# Substitutions in a minibinder against UPF0122 protein OKIT_0875

The target was the UPF0122 protein OKIT_0875 from *Oenococcus*.

Target sequence: MKLAEKQLSTELLAFYGPLLSDKQQDGLQAFLIDDLSVSEIAENDEISRQAVFDQLKRALDSLQEFESKLHLRENYLARRKIETQLQEKFDPRLLTTLIDLEEK

Starting binder sequence: SYKELLREYFSLMPIEELRRFVIKLAYKVYEVLGDDPHEEDYESMDKDELIDAAVEWLVMVYEANN

Co-folded model of the target and the binder:
């Protein structure tokens, strides 16, 4: 998996992980976060490499499907662009006020 | 205008995240005013009402501090 695809999938897991089964979450954690190979996961779970690949593919496809319907990542990125516009085009203290209130 | 950018910003939040943010704003504003924020009023708001409230309260806090 290319680095960019791994980064995207990891972000999607952060948004949509709670919508996955525990098995799917654990598999993606092992693959994306712990950086385990398909072979290492197969050995640990005592299943075939093909079964691991199929499980990970289905989980990754589910993440993409959730994003295609819910747009949580897309909307988050759009909000970040608006923050930049507020800082650049208007009083930066407005952005500071907004961010400060969100974090508390 | 910055208000239109703020409306777009809040429209991109999930409704329950926006509701919690508006309630938090209400508490901060009414804490200064010495009044009860009537949190239950926000529980029945639809998203457009929450967006309106968020913009109104944020602008009020910003203008009070600047």

Every structure and outcome described here was predicted by computation, and none was measured.

## 1. Glu8Pro + Phe10Thr

In the binder's first helix, Glu8 lay against target Ile82 and Phe10 against target Leu98. As modeled, the pair appeared to impair binding severely relative to the starting design, which remained the template. No reliable complex emerged. Proline may have disrupted the helix, and threonine offers less hydrophobic surface.

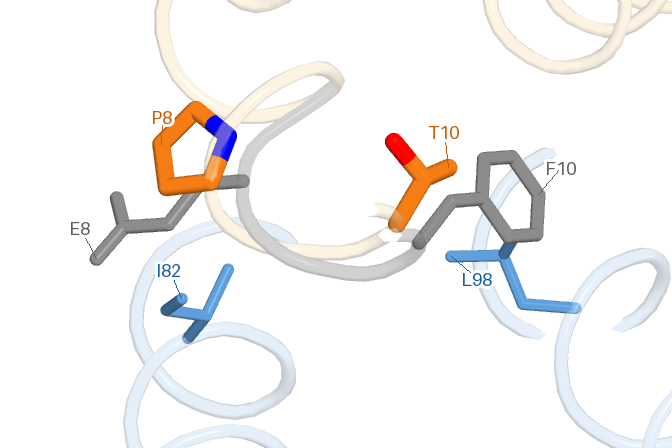
Glu8Pro + Phe10Thr, with old side chains in gray, new ones in orange, and target Ile82 and Leu98 in blue. Here and below, any dashes link polar atoms that lie close in one sampled model; some don't hold up in repeat predictions, and the text doesn't count them.

## 2. Tyr2Asp + Pro14Leu + Leu58Ile

Tyr2 contacted target Phe90 and Leu94, loop residue Pro14 grazed target Leu72, and Leu58 in helix 3 met target Thr97 and Leu98. The predicted effect on binding was strongly detrimental, and the binder's placement became uncertain. Putting a charged aspartate against hydrophobic residues was one likely cost.

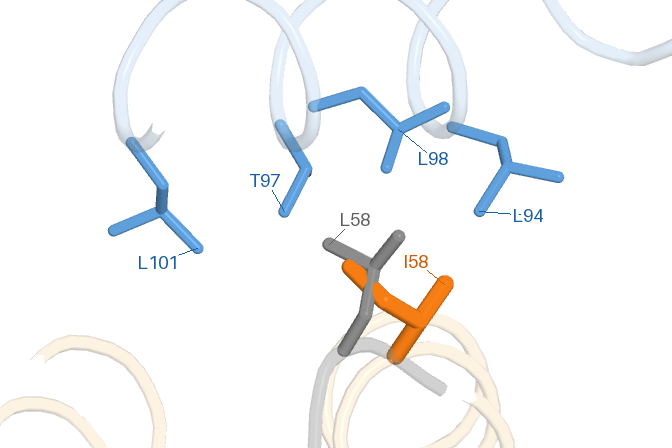
Leu58Ile beside target Leu94, Thr97, Leu98 and Leu101.

## 3. Leu5Lys + Glu8Lys + Val61Phe

Leu5 nestled among target Ile82, Gln85, Leu86 and Phe90, Glu8 shared Ile82, and Val61 brushed target Thr97 and Leu101. Predicted engagement of the target waned sharply, leaving no trustworthy contacts. Burying a lysine at position 5 may have been unfavorable.

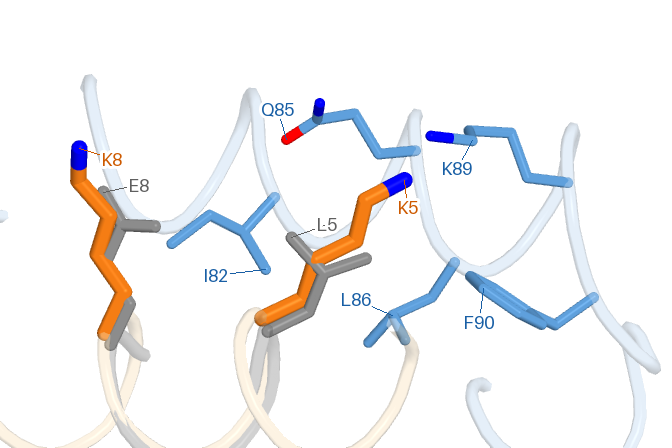
Leu5Lys + Glu8Lys overlaid on the template's pose, near target Ile82, Gln85, Leu86 and Phe90.

## 4. Glu8Lys + Asp35Glu

Glu8 touched target Ile82, while loop residue Asp35 had no consistent target partner. The modeled interface was plausibly more stable, and this variant became the template. Lys8 kept the Ile82 contact and Glu35 remained unengaged. Binder Phe21 gained target Leu98 and binder Leu58 gained target Leu94, although some contacts near the target's C-terminus disappeared. The added hydrophobic packing may have helped, but neither substitution could be credited alone.

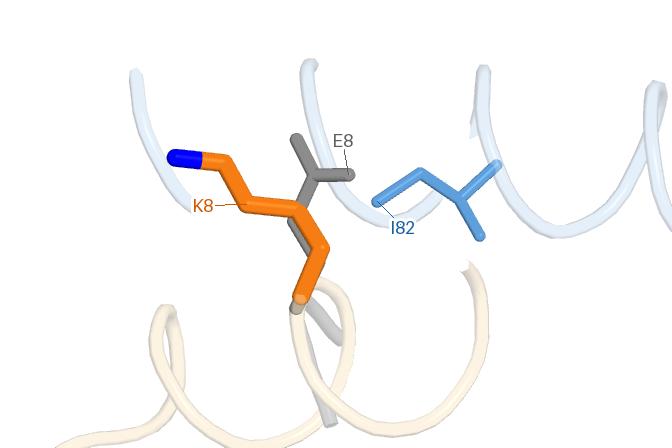
Glu8Lys next to target Ile82.

## 5. Tyr2Asp + Phe21Ile + Leu58Ile

Tyr2 covered target Phe90 and Leu94; Phe21 in helix 2 met target Leu98, Leu101 and Glu102; and Leu58 met target Leu94, Thr97 and Leu98. In the model, these substitutions appeared to weaken binding greatly, and no dependable arrangement was found. Tyr2Asp and Leu58Ile also occurred together in variant 2, so either could have been responsible.

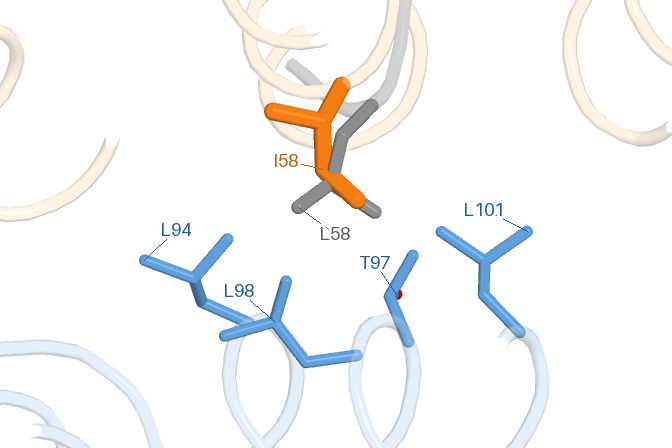
Leu58Ile with target Leu94, Thr97, Leu98 and Leu101.

## 6. Leu5Gly + Phe21Ser

Leu5 rested on target Ile82, Gln85 and Leu86, and Phe21 on target Leu98, Leu101 and Glu102. The computed effect on binding was highly detrimental. The binder could not be placed reliably, probably because two helices lost hydrophobic side chains at once.

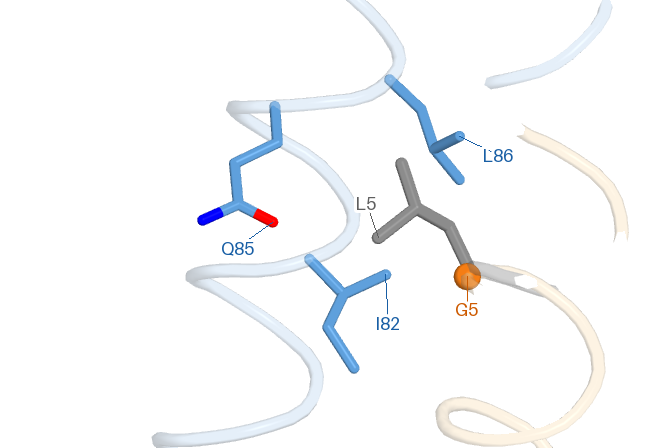
Leu5Gly facing target Ile82, Gln85 and Leu86.

## 7. Met13Leu + Leu33Ala + Leu58Ile

Loop residue Met13 touched target Arg79 and Glu102, Leu33 had no lasting target contact, and Leu58 lay on target Leu94, Thr97 and Leu98. Modeled engagement fell steeply, with no convincing complex. Isoleucine branches closer to the backbone and may have fitted position 58 poorly, though Leu33Ala could have weakened the binder's own fold.

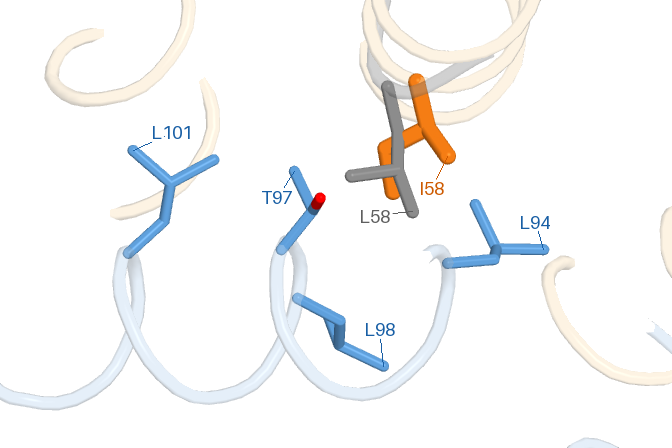
Leu58Ile superimposed on the template's pose, with target Leu94, Thr97, Leu98 and Leu101.

## 8. Tyr2Ile + Leu12Gln + Met13Tyr

Tyr2 met target Phe90 and Leu94; Leu12, late in helix 1, met target Asn75, Ala78 and Arg79; and Met13 met target Arg79 and Glu102. The predicted interface was plausibly far less stable, and its geometry was unresolved. A polar glutamine may have replaced Leu12's packing poorly.

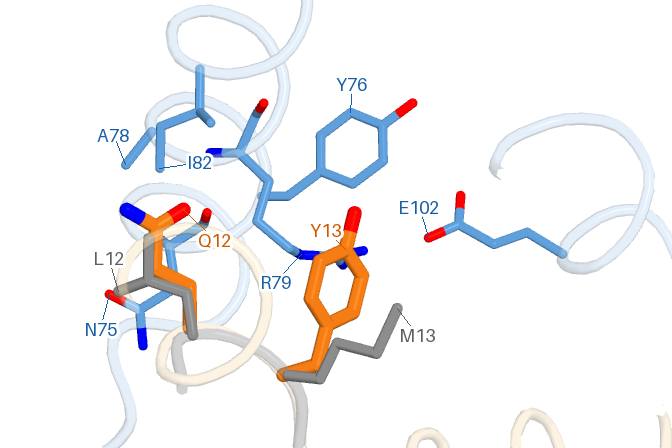
Leu12Gln + Met13Tyr laid onto the template's pose, near target Asn75, Ala78, Arg79 and Glu102.

## 9. Lys8Glu + Glu17Thr + Phe21Ile

Lys8 touched target Ile82, Glu17 in helix 2 formed a salt bridge with target Arg79, and Phe21 spanned target Leu98, Leu101 and Glu102. As modeled, the combination appeared to impair binding. Glu8 retained its contact, Thr17 lost the salt bridge, and Ile21 reached only target Leu101. These losses, or the charge reversal at position 8, could explain the decline.

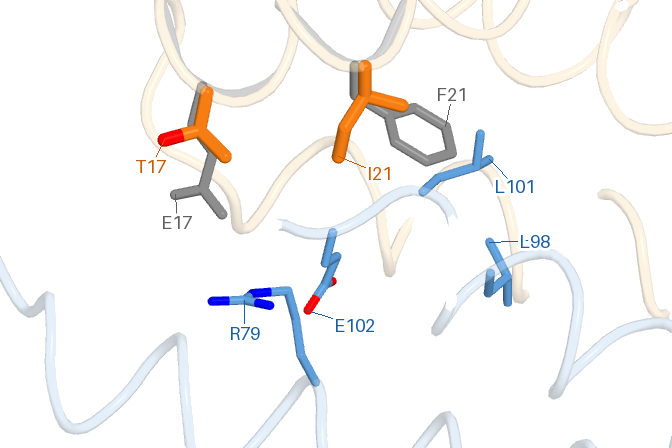
Glu17Thr + Phe21Ile with target Arg79, Leu98, Leu101 and Glu102.

## 10. Phe21Asn + Lys24Glu

Phe21 covered target Leu98, Leu101 and Glu102, while Lys24 lay along target Lys104 and hydrogen-bonded to its backbone. The predicted effect on binding was very unfavorable, and no credible pose remained. Asparagine probably suited the leucines poorly, and glutamate cannot donate lysine's hydrogen bond.

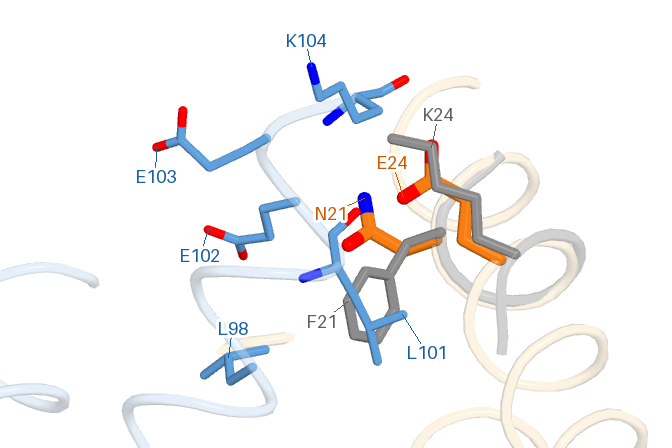
Phe21Asn + Lys24Glu overlaid on the template's pose, beside target Leu98, Leu101, Glu102 and Lys104.

## 11. Leu5Phe + Leu6Phe + Leu12Arg

Leu5 contacted target Ile82, Gln85 and Leu86; Leu6 skimmed target Leu86 and Leu94; and Leu12 contacted target Asn75, Ala78 and Arg79. Computed engagement dropped sharply, without a settled placement. Two rings may have crowded the interface, and Arg12 may have repelled target Arg79.

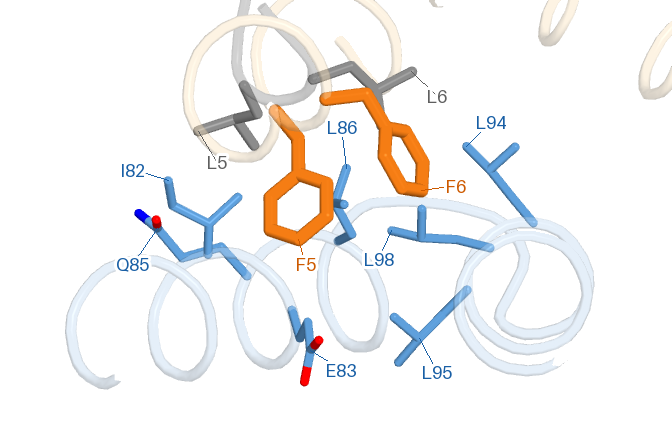
Leu5Phe + Leu6Phe placed on the template's pose, among target Ile82, Gln85, Leu86, Leu94 and Leu98.

## 12. Leu12His + Tyr62Glu

Leu12 sat against target Asn75, Ala78 and Arg79. Tyr62 in helix 3 lay across target Asp91, Arg93 and Leu94, hydrogen-bonding to the aspartate. The modeled interface was plausibly much less stable, and its contacts could not be assigned. Glutamate removed a ring and may have brought a repulsive charge near target Asp91, though histidine could also have contributed.

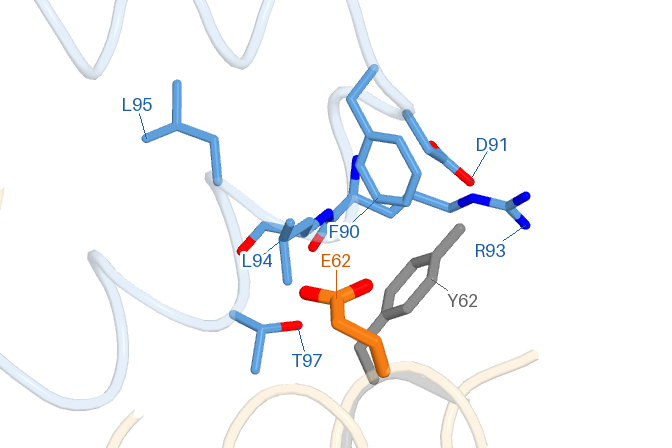
Tyr62Glu superimposed on the template's pose, near target Asp91, Arg93 and Leu94.

## 13. Phe10Tyr + Phe21Ile + Ala53Leu

Phe10 touched target Leu98, Phe21 covered target Leu98, Leu101 and Glu102, and Ala53 in helix 3 had no persistent target contact. In the model, the set appeared to enhance binding greatly, and it became the template.

Tyr10 kept target Leu98, Ile21 kept target Leu101 and Glu102, and Leu53 stayed unengaged. Binder Leu6 gained target Leu98, and binder Lys24 shifted its packing from target Lys104 to Leu101. However, binder Leu58 lost target Leu94, and binder Glu17 gave up its salt bridge and lay near the like-charged target Glu102. The contacts did not explain so large a gain. Since Phe21Ile also occurred in poorer variants, Tyr10 or Leu53 may have helped by adjusting the binder's internal packing.

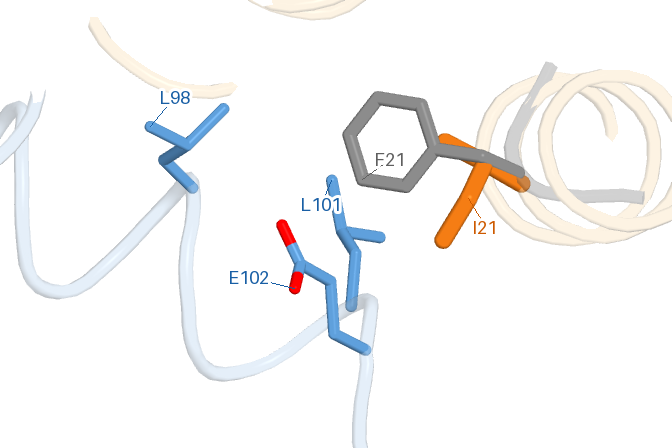
Phe21Ile beside target Leu98, Leu101 and Glu102.

## 14. Ser1Met + Leu12Asn + Ile21His

Ser1 grazed target Phe90, Leu12 met target Asn75, Ala78 and Arg79, and Ile21 met target Leu101 and Glu102. The computed effect on binding was strongly detrimental. Met1 remained marginal, Asn12 traded packing against target Arg79 for a backbone hydrogen bond, and His21 kept only target Leu101. Binder Leu5, Leu6 and Tyr9 also lost contacts, suggesting that the polar replacements loosened helix 1 against the target.

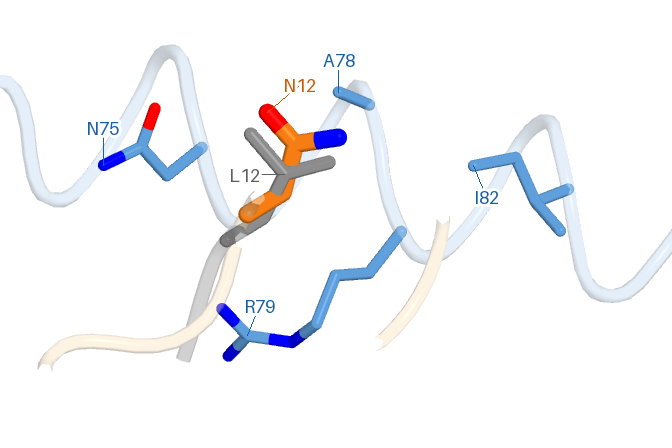
Leu12Asn with target Asn75, Ala78, Arg79 and Ile82.

## 15. Tyr2Met + Met13Trp + Glu17Asp

Tyr2 rested on target Phe90 and Leu94, Met13 touched target Arg79, and Glu17 lay near target Glu102. Predicted engagement persisted essentially unchanged, and the template was kept. Met2 preserved tyrosine's contacts, Trp13 added target Glu102, and Asp17 had no steady partner. Binder Leu6 moved from target Leu98 to Leu86, binder Tyr10 also left Leu98, and binder Tyr62 lost its hydrogen bond. Gains and losses may have canceled.

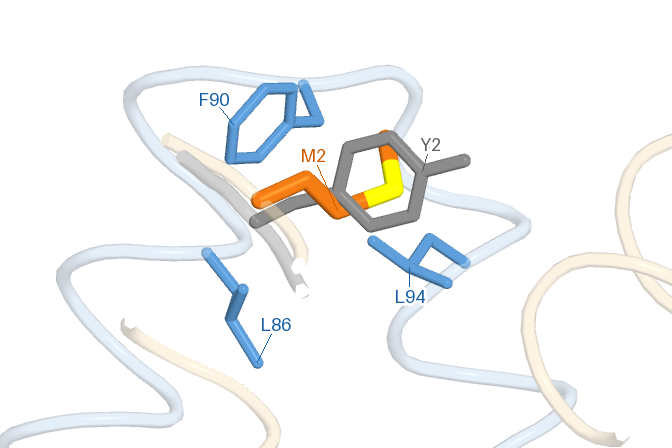
Tyr2Met among target Leu86, Phe90 and Leu94.

## 16. Pro14Ile + Glu17Asp + Tyr62Asn

Pro14 brushed target Leu72, Glu17 neighbored target Glu102, and Tyr62 covered target Asp91, Arg93 and Leu94. The predicted interface was plausibly less stable. Ile14 stayed peripheral and Asp17 was unengaged. Asn62 hydrogen-bonded to target Asp91 and the Leu94 backbone but packed only against Leu94, while binder Leu6 and Tyr10 left target Leu98. Hydrogen bonds may not have compensated for the missing ring.

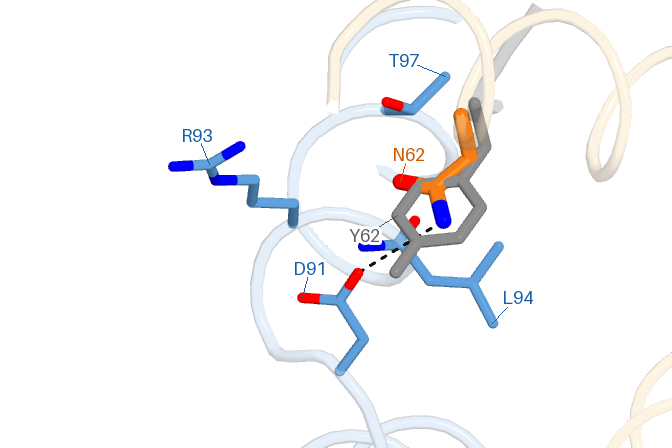
Tyr62Asn beside target Asp91, Arg93, Leu94 and Thr97.

## 17. Glu17Thr + Pro37Val

Glu17 sat close to target Glu102, and loop residue Pro37 had no regular target contact. As modeled, the pair appeared to impair binding. Neither new residue engaged the target steadily, while binder Met13 gained target Glu102 and binder Tyr62 gained target Thr97. With an apparent repulsion also removed, the contacts did not explain the decline.

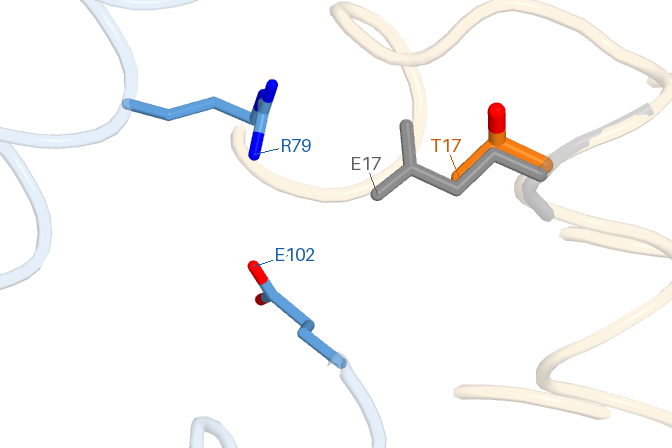
Glu17Thr with target Arg79 and Glu102.

## 18. Met13Gly + Lys24Gly + Leu25Gln

Met13 touched target Arg79. Lys24 and Leu25 both lay against target Leu101, and the lysine hydrogen-bonded to the target backbone at Leu101 and Glu103. The predicted effect on binding was severely detrimental, with no reliable complex. The substitutions probably stripped away packing, and glycine may have destabilized helix 2.

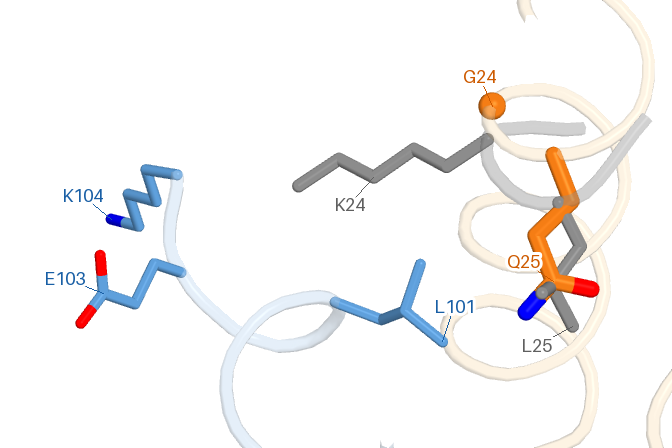
Lys24Gly + Leu25Gln overlaid on the template's pose, near target Leu101, Glu103 and Lys104.

## The resulting design

Variant 13 was the best design, carrying Glu8Lys + Phe10Tyr + Phe21Ile + Asp35Glu + Ala53Leu. Its interface was confidently modeled, and its predicted binding was far better than that of the starting design.

Final binder sequence: SYKELLRKYYSLMPIEELRRIVIKLAYKVYEVLGEDPHEEDYESMDKDELIDLAVEWLVMVYEANN

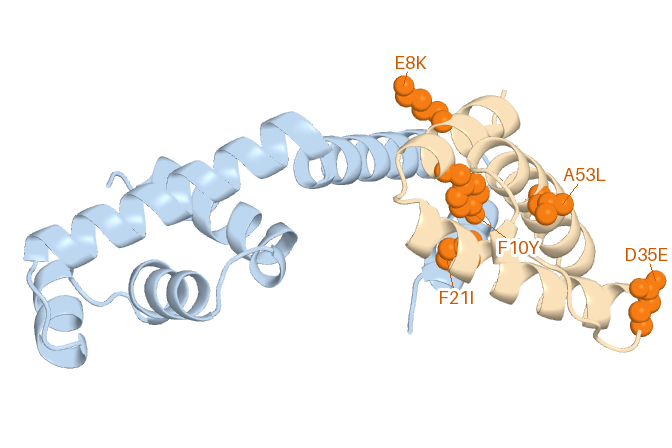
The final complex, with the target in pale blue, the binder in pale orange and side chains that differ from the start as orange spheres.

## What the predictions favored

The predictions favored hydrophobic coverage of target Ile82, Leu86, Phe90, Leu94, Leu98 and Leu101. On the binder, this came from leucines at 5, 6, 25 and 58, tyrosines at 2, 9, 10 and 62, and isoleucine at 21, or phenylalanine in earlier templates. Methionine at 2 and tryptophan at 13 were tolerated in one combination. Binder Leu12 extended the packing to target Ala78 and Arg79, and every variant replacing it fared much worse.

Polar contacts completed the modeled interface. Binder Tyr9, never varied, hydrogen-bonded to target Arg80, Glu83 and Glu102; binder Lys24 to the target's C-terminal backbone; and binder Tyr62 and Asn66 to target Asp91 and Arg93, respectively. The binder sets Lys8 with Glu35, and Tyr10 with Ile21 and Leu53, were favored as groups.

Because no substitution was tested alone, the liabilities remained inferences. The predictions argued against charge at binder positions 2 and 5, polar residues at 12, 21 and 25, isoleucine at 58, threonine at 17, loss of the ring at 62, and proline or glycine within the contacting helices.